Designing a small binder for a ribonuclease P protein

A phenylalanine sits in the middle of this site, at the end of a helix, with arginines scattered around it. The target is the ribonuclease P protein component from Marispirochaeta, and the binder is a miniprotein of three helices. Every structure and outcome here is an in silico prediction, and none is measured.

Target: MRKSPTSLSRDERLRRRGDITSLFAAGKSVSGGALRLVYRSNGSDTSRLLVTLRRKFGTAVERNRARRLVKEAYRIQKSNIRSGYDIGFVVYQKSMSYTETAEAMLSLLKRAGLYEN

Starting binder: SLEEIFEELKEIKESAGNPEELIQFVMEVRIELGDYDEEIGKKAAKEAAKLLKKYEKGEISLKEVLKELEKKLEELYKENQ

Edited residues always belong to the binder, and the residues they touch belong to the target.

1. Q: What follows from E4→W + R30→L + I31→L? E4 grazes target R55. In the second helix, R30 lies against F24 and hydrogen-bonds to the backbone of F24 and G27, while I31 meets R36 and V90. A: The variant is predicted to bind more weakly and cannot be placed reliably. Leucine cannot make arginine's hydrogen bonds, which may be part of the cost.

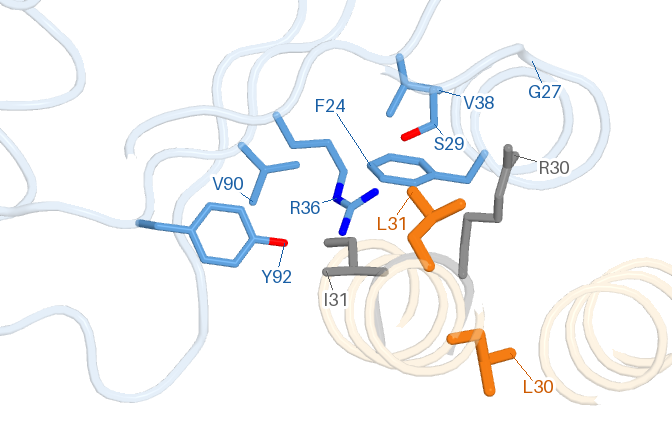
I31→L and R30→L near target F24, G27, R36 and V90, with old side chains gray, new ones orange and target residues blue. Dashes in these pictures mark polar contacts in a single prediction; only those that persist from model to model count as bonds in the text.

2. Q: How about E20→Y + R30→M? E20 only brushes target R17, and R30 holds the backbone around F24. A: The calculation strongly disfavors the pair, leaving its position uncertain. Methionine has much of arginine's reach but lacks its hydrogen-bond donors, a plausible cause.

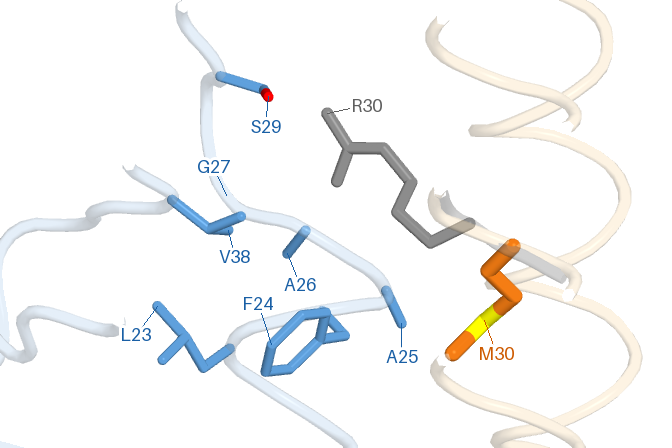
R30→M, overlaid on the earlier pose, near target F24 and G27.

3. Q: In the third helix, E38 skims target G27 and S29, and A49 skims T21 and A25. What does E38→V + A49→F do? A: The modelled interface deteriorates sharply, with no dependable arrangement. The ring may crowd the target helix, though such faint contacts explain little.

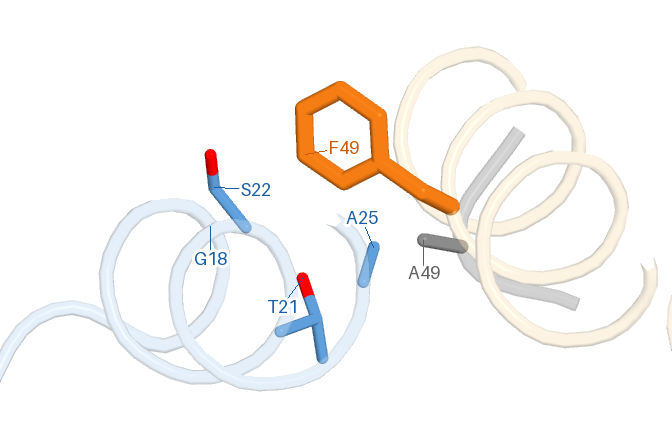
A49→F beside target T21 and A25.

4. Q: V26 rests on target T21, M27 covers I20, F24 and T52, and K46 grazes A25. What comes of V26→E + M27→K + K46→Y? A: Predicted affinity decreases greatly, and the docking becomes unclear. Bringing charged groups into a largely nonpolar contact could be costly, but no single edit can be blamed.

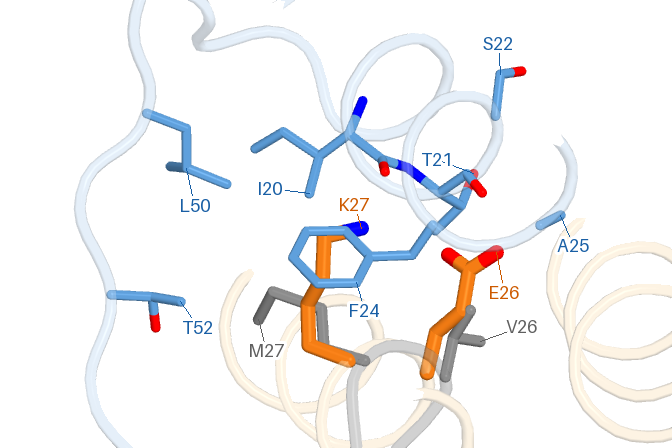
M27→K and V26→E, overlaid on the earlier pose, near target I20, T21, F24 and T52.

5. Q: What happens when E4→R + E28→K + R30→E reverses three charges? E4 brushes target R55, E28 leans on it, and R30 bonds to the backbone of F24 and G27. A: This scores far below the start, without a trustworthy placement. Glutamate cannot donate to backbone carbonyls, and the new positive charges probably repel R55.

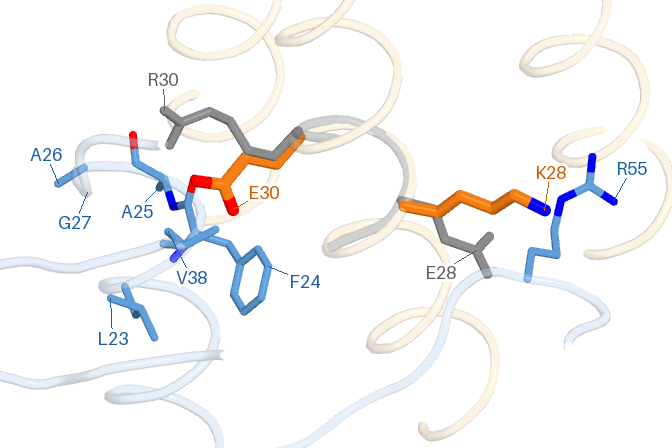
R30→E and E28→K, overlaid on the earlier pose, near target F24, G27 and R55.

6. Q: And E20→Y + I31→H, where E20 grazes target R17 and I31 sits against R36 and V90? A: Binding is predicted to be much weaker, and no clear pose emerges. Polar histidine may suit V90 poorly, although the tyrosine could also be responsible.

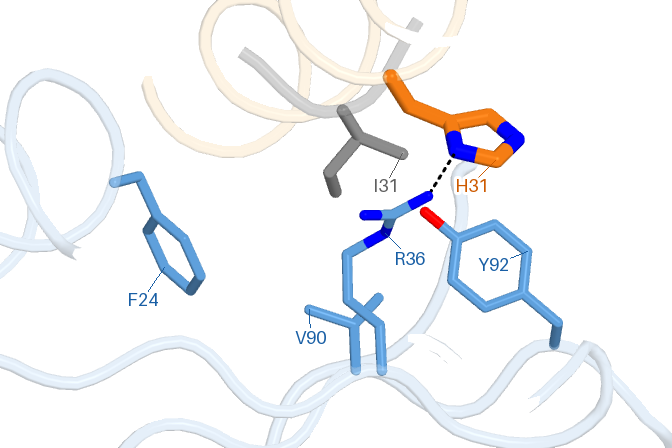
I31→H near target F24, R36 and V90.

7. Q: P19, early in the second helix, hardly reaches target R17, while M27 covers I20, F24 and T52. What does P19→A + M27→K bring? A: The calculation favors it, and both edits are carried forward. A19 still only grazes R17. K27 leaves I20 but keeps F24 and T52, adding a hydrogen bond to T52, and binder D35 gains target Y92. Lysine's hydrocarbon stem can apparently serve here, which casts suspicion on its companion edits in step 4.

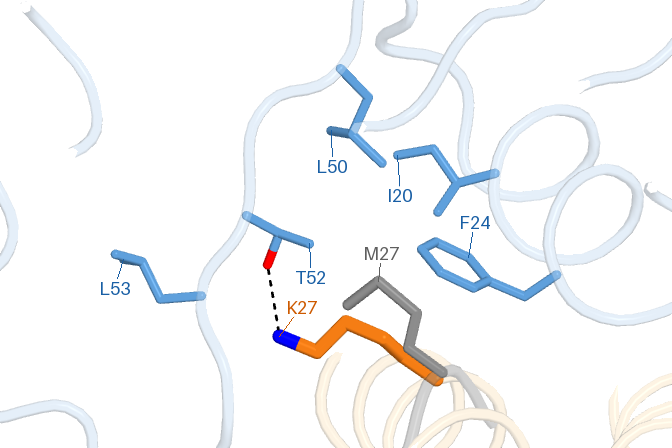
M27→K near target I20, F24 and T52.

8. Q: I31 touches target V90, and E56 in the third helix forms a salt bridge with R17. What of I31→L + E56→R? A: The variant scores far below the best design so far and has no reliable position. Turning an attraction to R17 into a repulsion is a likely contributor.

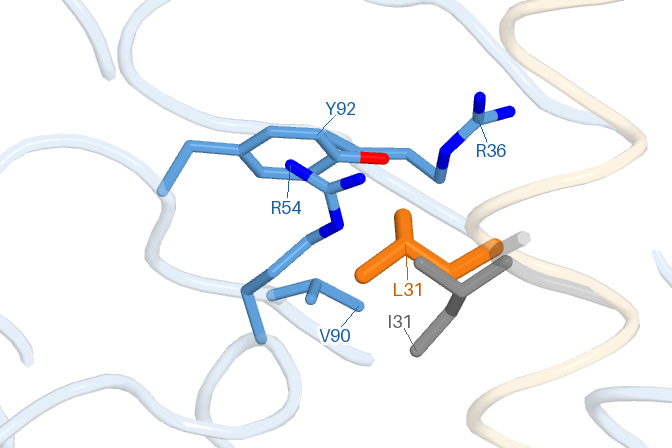
I31→L, overlaid on the earlier pose, near target R36 and V90.

9. Q: I23 lies against target R17 and T21, and K42 against A26. How does I23→V + K42→L fare? A: It is predicted to bind much more tightly and becomes the best design so far. V23 meets R17 and I20, L42 keeps A26, and binder A19 settles against R17. Valine may allow a closer fit, and leucine may suit the alanine while removing a positive charge near a basic target.

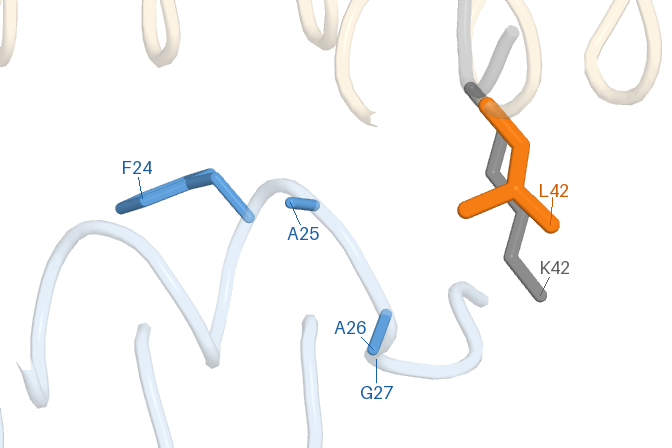
K42→L near target A25 and A26.

10. Q: E8, in the first helix, forms a salt bridge with target R55, and E20 forms one with R17. K27 touches F24 and hydrogen-bonds to T52. What follows from E8→F + E20→D + K27→M? A: The modelled interface improves, and all three edits are kept. F8 lies against R55, D20 retains the bridge to R17, and M27 covers F24 and T52. Binder E11 now pairs with R55 and K56, so R55 may benefit from having both a ring and an acid nearby.

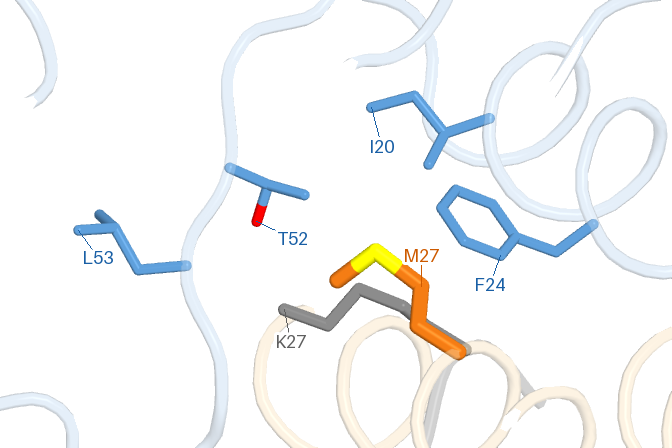
K27→M near target F24 and T52.

11. Q: F6 and K13 have no lasting contact with the target, whereas E32 pairs with R54. What does F6→I + K13→A + E32→T do? A: Predicted affinity decreases. None of the new residues holds the target, and binder E11 loses its salt bridges. Giving up the acid beside R54 is the most direct explanation.

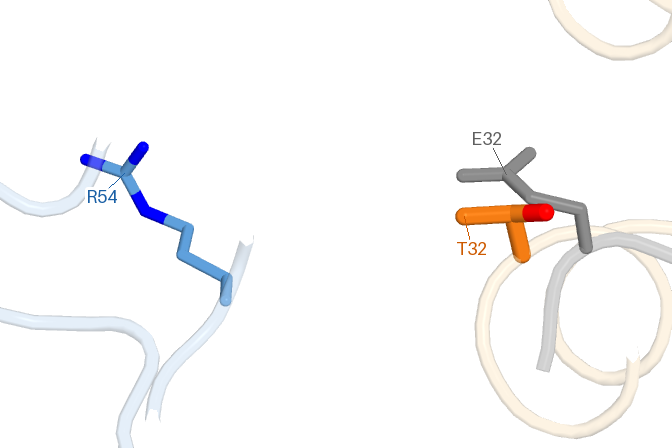
E32→T near target R54.

12. Q: G34 and Y36, late in the second helix, make no regular contact with the target. What about G34→A + Y36→E? A: The calculation disfavors the pair. A34 grazes target R36, E36 finds no partner, and binder Q24 loses its hydrogen bond to the backbone of target L53. The effect may be indirect, through a shift of the helix.

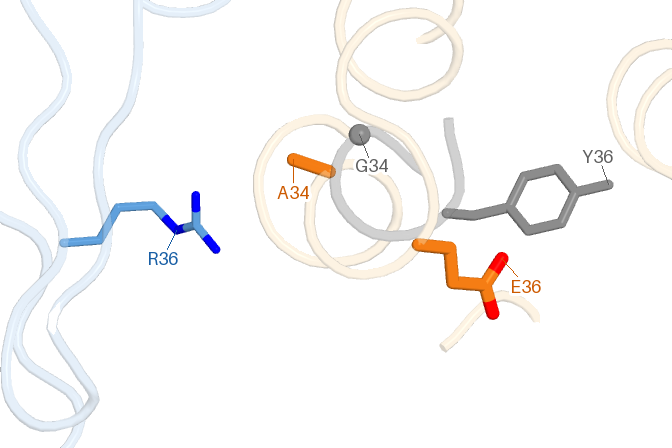
G34→A and Y36→E near target R36.

13. Q: What happens with K13→A + G34→A, when neither old residue engages the target consistently? A: The modelled interface deteriorates markedly. A34 again brushes R36, while binder Q24 loses target L53 and binder M27 loses target T52. The edited residues' own contacts do not explain so large a drop.

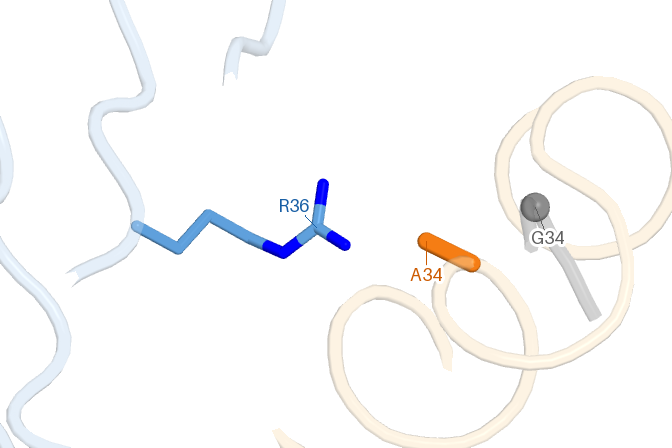
G34→A near target R36.

14. Q: I31 now touches target R36, R54 and V90, while K43 has no steady partner. What comes of I31→V + K43→Y? A: It scores below the best design so far. V31 reaches only V90, and Y43 adds no contact. Valine is probably too short to span this patch.

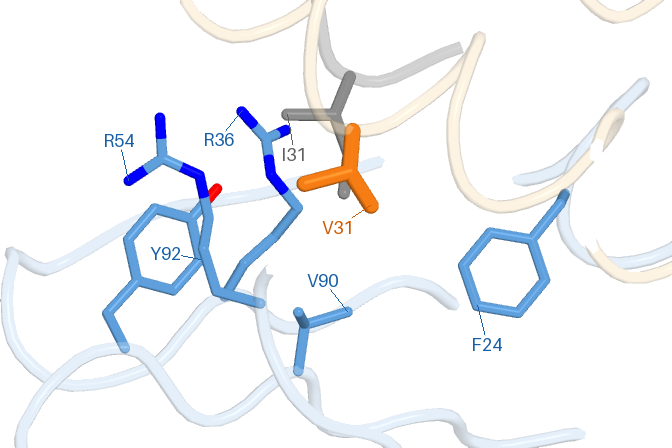
I31→V near target R36, R54 and V90.

15. Q: A19 rests on target R17, I31 spans R36, R54 and V90, and K46 skims A25. How does A19→H + I31→V + K46→E fare? A: Much weaker binding is predicted. H19 gains a hydrogen bond to R17 and E46 still skims A25, but V31 again keeps only V90, and binder E11 loses its salt bridges. The added bond apparently cannot offset the losses.

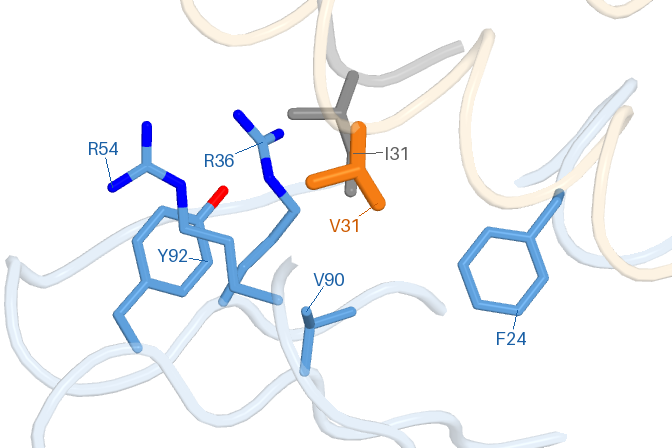
I31→V among target F24, R36, R54 and V90.

16. Q: With A19 against target R17 and L42 against A26, what does A19→F + L42→W do? A: Predicted affinity decreases steeply. F19 stays on R17, and W42 trades A26 for a hydrogen bond to the backbone of A25. Salt bridges vanish between binder E28 and target R54, and between binder E56 and target R17. The bulky rings may be shifting the binder.

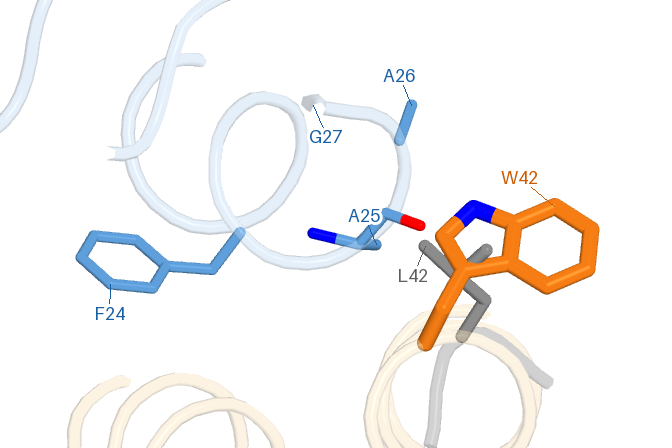
L42→W near target A25 and A26.

17. Q: F8 lies on target R55, V23 on R17, I20 and T21, and L42 on A26. What follows from F8→Y + V23→D + L42→F? A: The calculation strongly disfavors it. Y8 and F42 keep their partners, while D23 forms a salt bridge with R17 but abandons I20 and T21. Nonpolar contact probably matters more here than another ion pair.

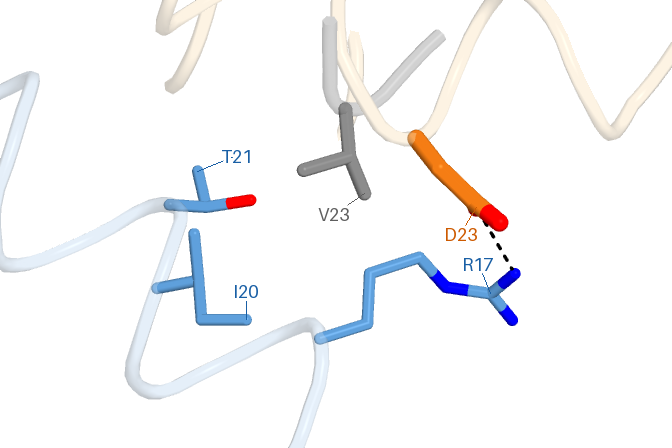
V23→D near target R17, I20 and T21.

The best design overall comes from step 10 and is predicted to bind far more tightly than the start. It carries E8→F + P19→A + E20→D + I23→V + K42→L, with methionine restored at position 27.

Final binder: SLEEIFEFLKEIKESAGNADELVQFVMEVRIELGDYDEEIGLKAAKEAAKLLKKYEKGEISLKEVLKELEKKLEELYKENQ

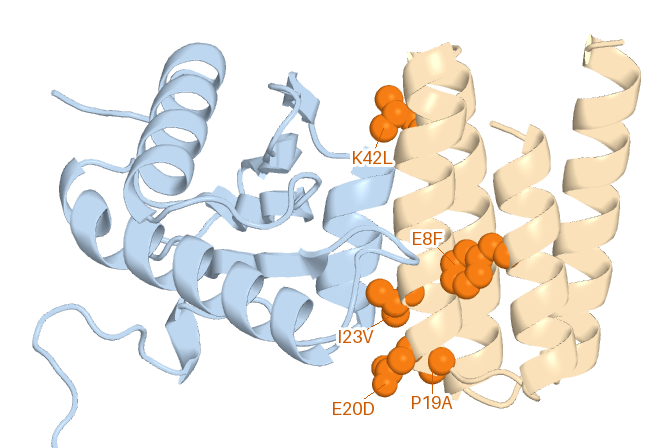
The whole final complex, with the target pale blue, the binder pale orange and side chains that differ from the start as orange spheres.

What does this target want? Since edits always came in groups, single-position preferences are inferences. The predictions favor a nonpolar center, with binder V23, V26 and M27 covering target I20, T21, F24 and T52, although lysine is tolerated at 27. They favor arginine at binder position 30 for the backbone of target F24 and G27, and isoleucine at 31 to reach target R36, R54 and V90. Binder A19 and L42 offer modestly sized side chains to target R17 and A26.

Around that center, the predictions favor acids facing the target's basic residues: binder D20 and E56 for R17, E28 and E32 for R54, D35 for R36, and E7 and E11 for K56, with E11 and the F8 ring attending R55. They disfavor variants that reverse the charge at binder position 28, 30 or 56, put acids at 23 or 26, place rings at 19, 42 or 49, or replace G34 with alanine.